# Design review of a minibinder against DNMP kinase

The target is DNMP kinase: MDLIAITGKRGHGKTTAARRLEAAGYRHINFADPLREIAKIAYGVTDLEMSDPVLKEQVLDRYPFKSPRDILQKIGTEMFRSYEQDTWIEAFKRAAGGYSHVVCSDCRFLNEAAAVRALKGRIIRVDDPRKVTKDAASQHASELEMDLIVPDWTITNDRGIEDLHNAIAMIVLDADQD

The starting binder is: MSVMDLPVERLIPFSIDGIMYIILIVKEDGKEKEIPVPKESLSKEEKKWLLEKMKGRGPIRFR

Modelled complex:
């Protein structure tokens, strides 16, 4: 299995990099996929409400009268990880095991990075230096943990889509299992 | 004709009918042309040559 996990801060180009790998034949599988499905089944939250940056933060005007972000956090942590700490990691391993080429774009924590490594996957960091936040307080908690992940490649995403596609092609070529 | 004889400008990874390709963007007579090459058909020498040719185009740091 060729597993590539993309990490990096929001808005730095991870989604675009993941989509290029999909276009190259990689199956896109995220750690959060099953919890999004549970939110849809249990609470009727829509894909748009979970993905749109404005709607995700807004309290629903219907049952359960919580924001989609709050629902996802409750499902992920209080409902499932409290019962079994490896719930989402084991779900990811099962889903990925059905494919020869997998890309994951929501690898943000050390335990997720460790799961990728256990599957002999590789980690790509995407950084856009034009979007670097200088506020040390905003880089607390989860952003500091992401920075502890040691990537196999780092893409400096500062030129444009053609250069990003070229960088992804180079990684695909260099990732050959000689 | 080897890919190493082509004026390759940039690369795009792409899948066609379940086969993984590296699309070579070549510049001939002021026009860009797309040449799809199956990834598995590239030799180690051709892959290395393409990687070296593309290093000057965009910043990638290897671990």

All structures, and the effect of every substitution, come from computational prediction rather than measurement.

## The binder's helix and the loop at Lys39

The first mutant changes binder arginine 57 to lysine. Arg57 sits in the helix, where it forms a salt bridge with target Asp163 and a backbone hydrogen bond to target Arg159.

Predicted binding is essentially unchanged, and the starting design remains the incumbent, the best design so far. The lysine only grazes those two target residues. The precise contacts of the arginine therefore seem dispensable, perhaps because a positive charge near this acidic patch is enough.

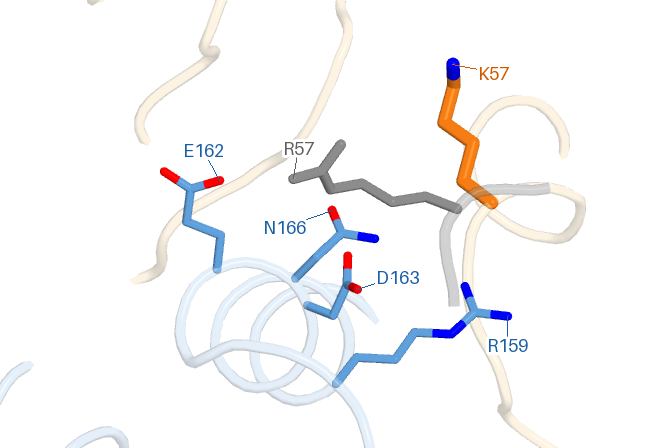
Binder arginine 57 to lysine, with the old side chain in gray, the new one in orange, and target Arg159, Glu162, Asp163 and Asn166 in blue. The close-ups each come from a single predicted structure, whose polar contacts are dashed; the description keeps to bonds found in a majority of the models.

In the same helix, the next mutant takes leucine 50 to valine. The leucine rests against target Leu173.

Computed binding goes down sharply, and the mutant cannot be placed on the target with confidence. Valine is still hydrophobic, but it is shorter, and its branch next to the backbone suits a helix less well. The position probably needs the reach of leucine as well as its nonpolar character.

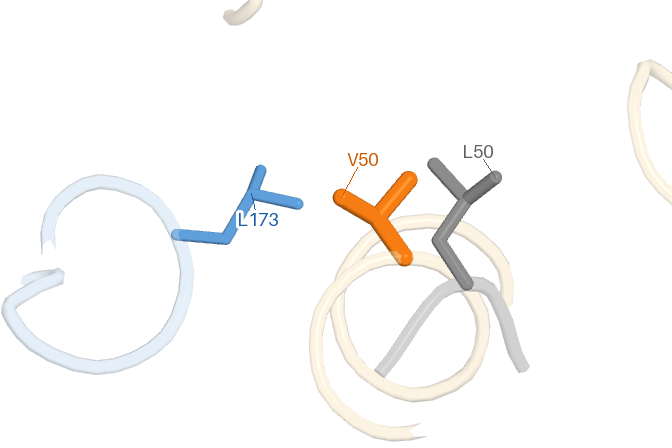
Binder leucine 50 to valine, laid onto the incumbent's pose beside target Leu173.

Another substitution turns binder lysine 39 to valine. This loop residue makes only glancing contact with target Val172, Leu173 and Asp176.

The result is a large predicted loss, with no reliable bound arrangement. Such light contacts do not explain an effect of this size. The lysine may offer a useful attraction to target Asp176, or valine may distort the loop.

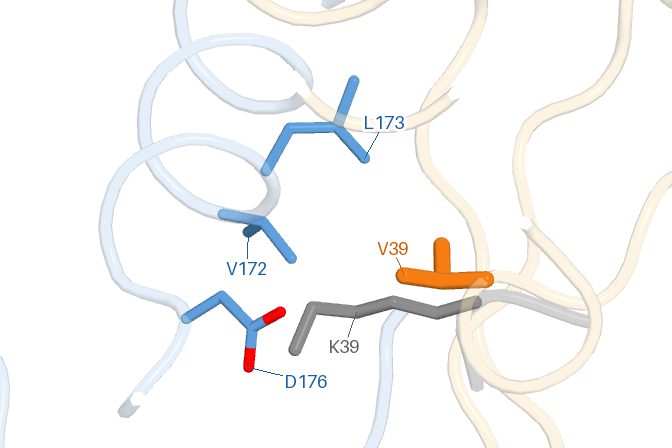
Binder lysine 39 to valine, superimposed on the incumbent's pose near target Val172, Leu173 and Asp176.

Back in the binder's helix, leucine 50 to asparagine puts a polar amide in place of the side chain that meets target Leu173.

This mutant is expected to be a much weaker binder. Asn50 hardly reaches the target leucine. Elsewhere, binder Pro13 loses its backbone hydrogen bond to target Arg20 and binder Ile60 leaves target Met170, although binder Ser15 gains a hydrogen bond to the backbone of target Ala24. Taken with the valine result, this suggests that shortening residue 50 is costly whether the replacement is polar or not.

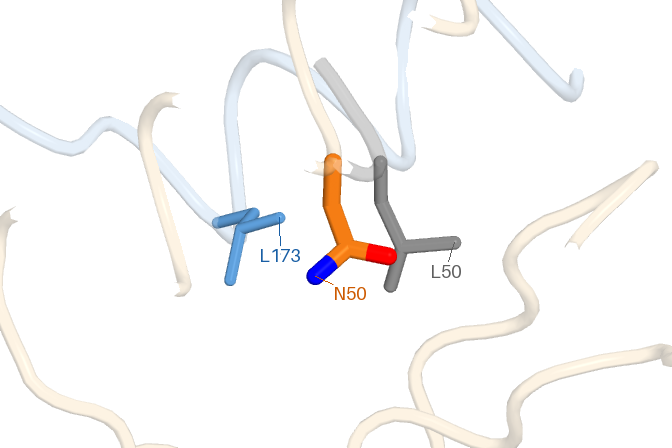
Binder leucine 50 to asparagine, next to target Leu173.

## The first strand and the charged end of the helix

On the binder's first strand, a mutant changes leucine 11 to glutamate. Leu11 lies against target Ala169 and makes a backbone hydrogen bond to target Asn166.

Predicted binding is greatly reduced, and no dependable model of the complex emerges. A likely cause is the cost of taking a carboxylate out of water and setting it against an alanine, which offers nothing to balance the charge.

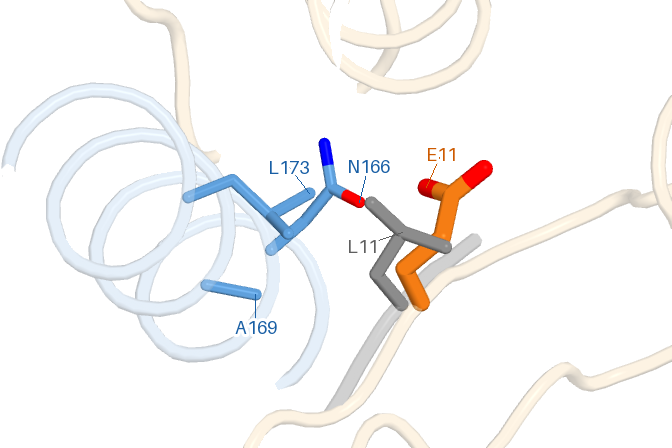
Binder leucine 11 to glutamate, overlaid on the incumbent's pose with target Asn166, Ala169 and Leu173.

Farther along that strand comes serine 15 to tryptophan. The serine touches target Ala24, and its backbone is hydrogen bonded to that of target Ala23.

The mutant is a far poorer predicted binder. Trp15 lies against target Ala24 and Gly25, but the backbone bond is gone, and binder Met20 loses contact with target His101. The bulky ring probably keeps the strand from sitting close, a cost that its added contact does not repay.

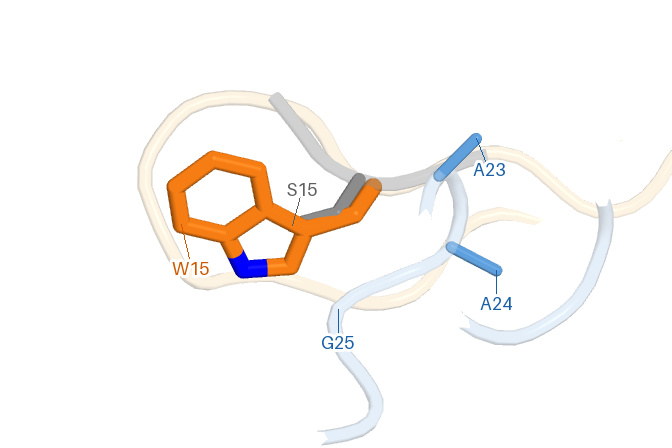
Binder serine 15 to tryptophan, with target Ala23, Ala24 and Gly25.

The helix is then altered by arginine 57 to glutamine. This removes the charge from the binder residue that pairs with target Asp163 and hydrogen bonds to target Arg159.

Computed binding goes down. Gln57 holds no stable contact with the target, and the backbone hydrogen bond from binder Pro13 to target Arg20 also disappears. Lysine likewise gives up close contact here and yet is tolerated, so the difference plausibly lies in longer-range attraction between a positive side chain and target Glu162 and Asp163.

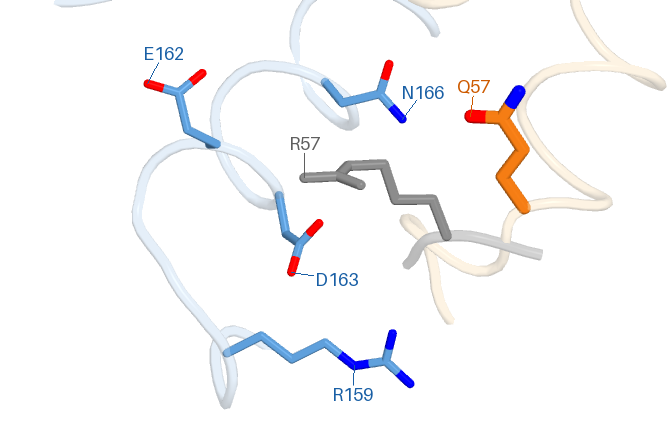
Binder arginine 57 to glutamine, near target Arg159, Glu162, Asp163 and Asn166.

In the first strand, binder proline 13 to aspartate replaces a ring that nestles among target Arg20, Ala24, Ile168 and Ala169. The proline's backbone also hydrogen bonds to that arginine.

The predicted loss is large, and the binder's position on the target becomes uncertain. The pocket is mostly nonpolar and probably accommodates a compact ring much better than a charge, even with an arginine nearby. Losing proline's restraint on the backbone may add to the penalty.

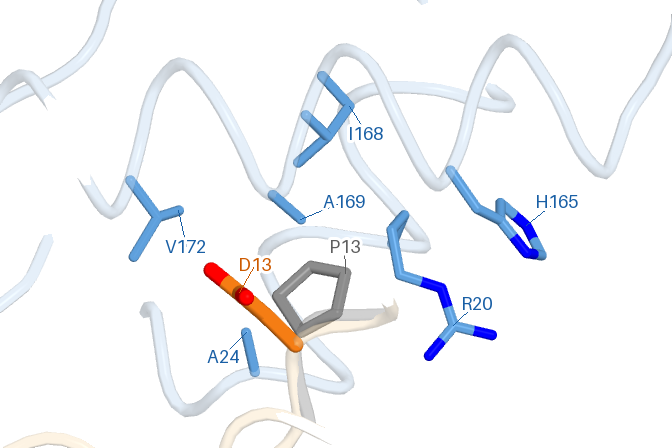
Binder proline 13 to aspartate, laid onto the incumbent's pose among target Arg20, Ala24, Ile168 and Ala169.

The next mutant changes binder leucine 11 to glutamine, placing a neutral amide where leucine meets target Ala169 and bonds through its backbone to target Asn166.

It is expected to be a weaker binder. Gln11 still touches target Ala169 but loses the hydrogen bond. Binder Ile12 picks up target His165, while binder Arg63 loses its backbone pairing with target Asp152. The penalty is milder than with glutamate, which suggests that polarity is unwelcome here and negative charge more so.

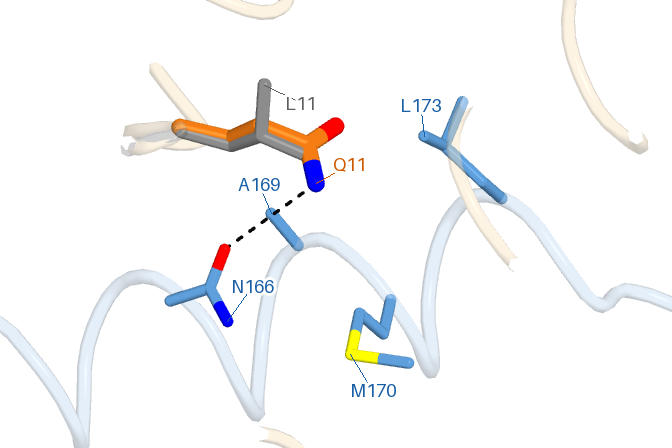
Binder leucine 11 to glutamine, with target Asn166, Ala169, Met170 and Leu173.

## The salt bridges to target Asp176 and Asp152

In the binder's helix, lysine 47 to methionine alters a residue that both leans on target Leu173 and forms a salt bridge with target Asp176.

Computed binding stays about level, so the substitution is not carried forward. Met47 touches both target residues without the charge pair, while binder Leu51 loses contact with target Asp174 and binder Ile60 with target Met170. Packing by a long side chain can apparently stand in for this salt bridge.

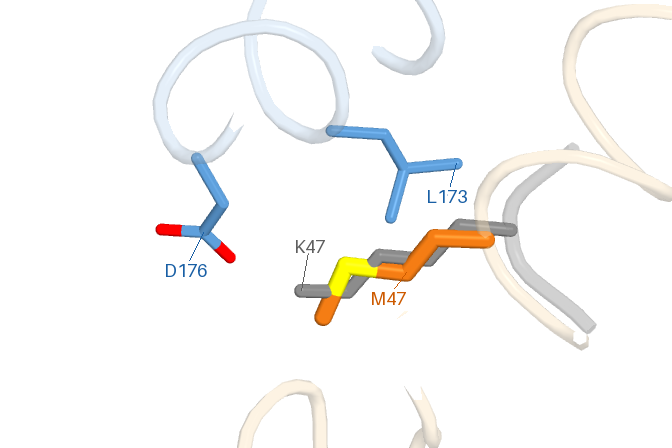
Binder lysine 47 to methionine, beside target Leu173 and Asp176.

At the binder's C-terminus, the substitution is arginine 63 to phenylalanine. Arg63 engages target Asp152 through packing, a salt bridge and a bond between backbones, but it also sits near the like charge of target Arg117.

Predicted binding is effectively unchanged, and the incumbent stays. Phe63 keeps the backbone bond and lies against target Pro151, Trp153 and Thr154. New packing and relief from repulsion may roughly offset the lost salt bridge.

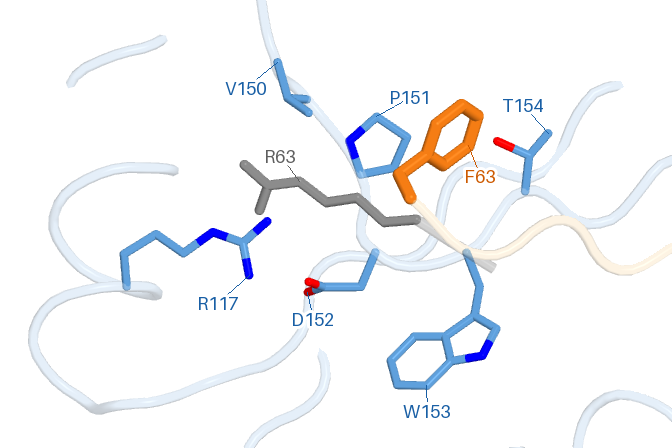
Binder arginine 63 to phenylalanine, with target Arg117, Pro151, Asp152, Trp153 and Thr154.

## The first strand on either side of Pro13

Binder leucine 11 to asparagine brings a shorter amide to the position that touches target Ala169 and hydrogen bonds to target Asn166.

This mutant is a poorer predicted binder. Asn11 makes backbone hydrogen bonds with target Asn166 but no longer covers target Ala169. Binder Ile12 and Leu51 gain contacts with target His165 and Gln177, respectively, and binder Met20 loses target His101. All three polar replacements reduce predicted binding, so leucine's nonpolar surface is probably what counts.

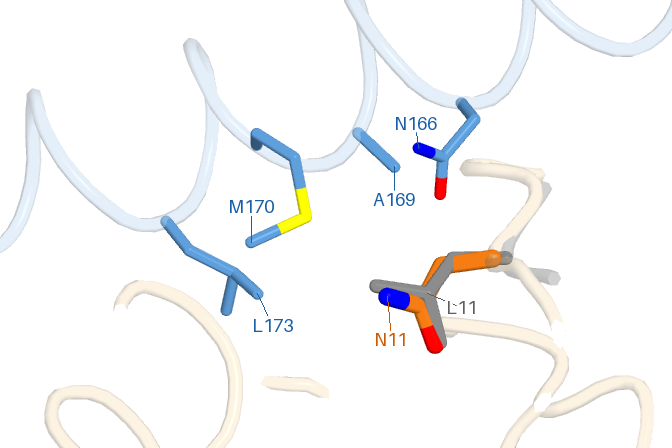
Binder leucine 11 to asparagine, near target Asn166, Ala169, Met170 and Leu173.

On the same strand, phenylalanine 14 to isoleucine replaces a binder residue that only brushes target Arg20, Ala23 and Ala24.

There is no clear predicted gain or loss, and the starting design is still the incumbent. Ile14 remains at the fringe of target Ala23 and Ala24, and binder Lys39 gains a hydrogen bond to the backbone of target Ala175. The aromatic ring seems to add little that another strand-friendly hydrophobic residue cannot supply.

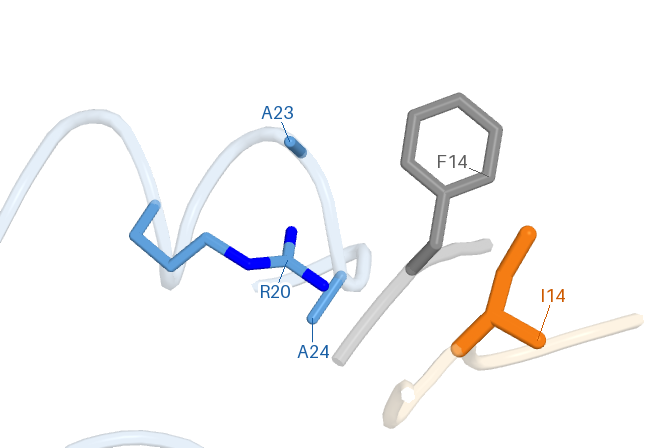
Binder phenylalanine 14 to isoleucine, with target Arg20, Ala23 and Ala24.

## The loop after the helix and the fourth strand

Just past the binder's helix, a mutant changes glycine 58 to serine. The glycine has only a faint contact with target Arg159.

Predicted binding is improved, and this mutant becomes the incumbent. Ser58 forms a hydrogen bond to the backbone of target Asp163. Its small hydroxyl-bearing side chain probably anchors the loop without crowding it, and replacing glycine may also reduce the flexibility that must be given up on binding.

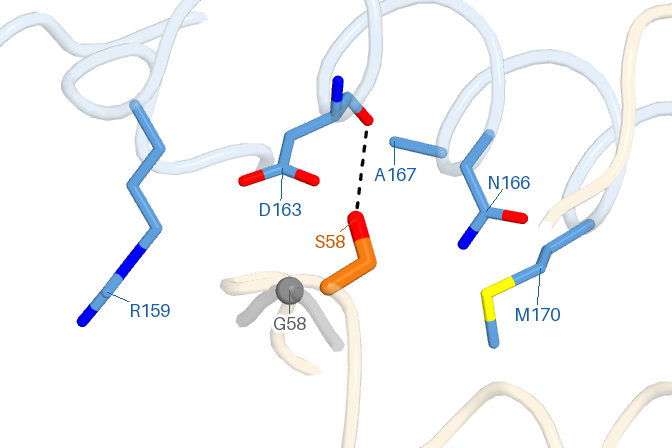
Binder glycine 58 to serine, among target Arg159, Asp163, Asn166 and Ala167.

With Ser58 retained, the next substitution is isoleucine 60 to valine, in the binder's fourth strand. In the incumbent, Ile60 sits against target Trp153, Ala167 and Met170.

Computed binding goes up, and the substitution is kept. Val60 preserves those contacts and adds target Ile171, despite being one carbon smaller. The likely explanation is fit: valine retains the branching that suits a strand and may settle more closely into this hydrophobic patch.

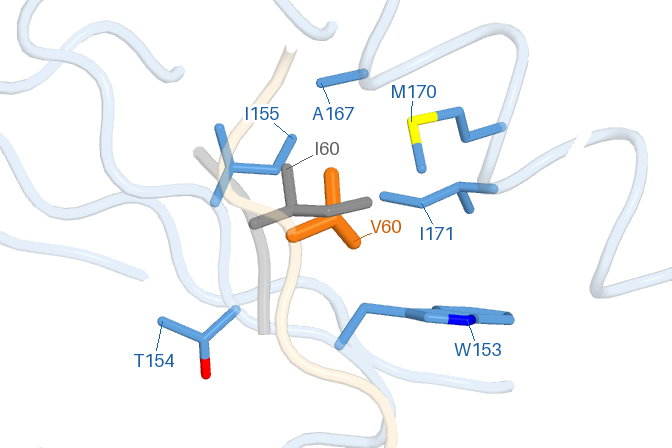
Binder isoleucine 60 to valine, with target Trp153, Ala167, Met170 and Ile171.

## The interface as a whole

The best design combines glycine 58 to serine with isoleucine 60 to valine. Its interface is modelled with confidence, and it is expected to be a much stronger binder than the starting design.

Its sequence is: MSVMDLPVERLIPFSIDGIMYIILIVKEDGKEKEIPVPKESLSKEEKKWLLEKMKGRSPVRFR

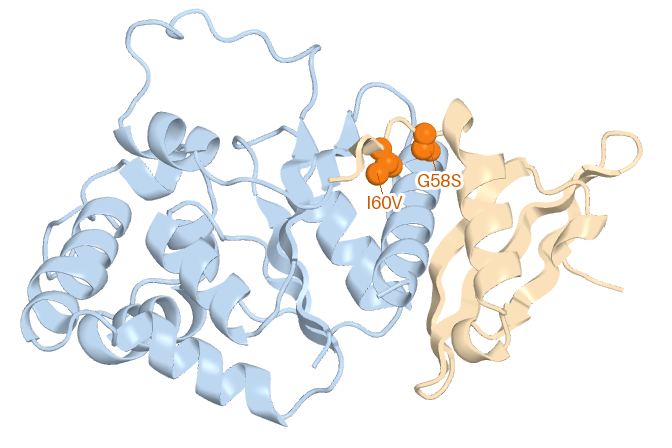
The final complex, with the target in pale blue, the binder in pale orange, and the substituted side chains Ser58 and Val60 as orange spheres.

The predictions favor a binder that covers the nonpolar face of the target helix from Ala167 to Leu173. On the binder, that means leucine at 11 and 50, proline at 13 and valine at 60. Binder Ile22, Leu51, Met54 and Phe62 also touch this face, though their roles are untested. Alongside it, the backbones of binder residues 59, 61 and 63 pair with target Thr156, Thr154 and Asp152.

Around this core, the predictions favor a small residue at binder position 15, serine at 58, a positive charge at 57, and keeping Lys39, which forms a salt bridge with target Asp176 in the final model. Binder positions 14, 47 and 63 each tolerate the one hydrophobic replacement tried. The changes to avoid are polar residues at 11, a negative charge at 13, bulk at 15, valine at 39, shorter side chains at 50 and loss of the charge at 57.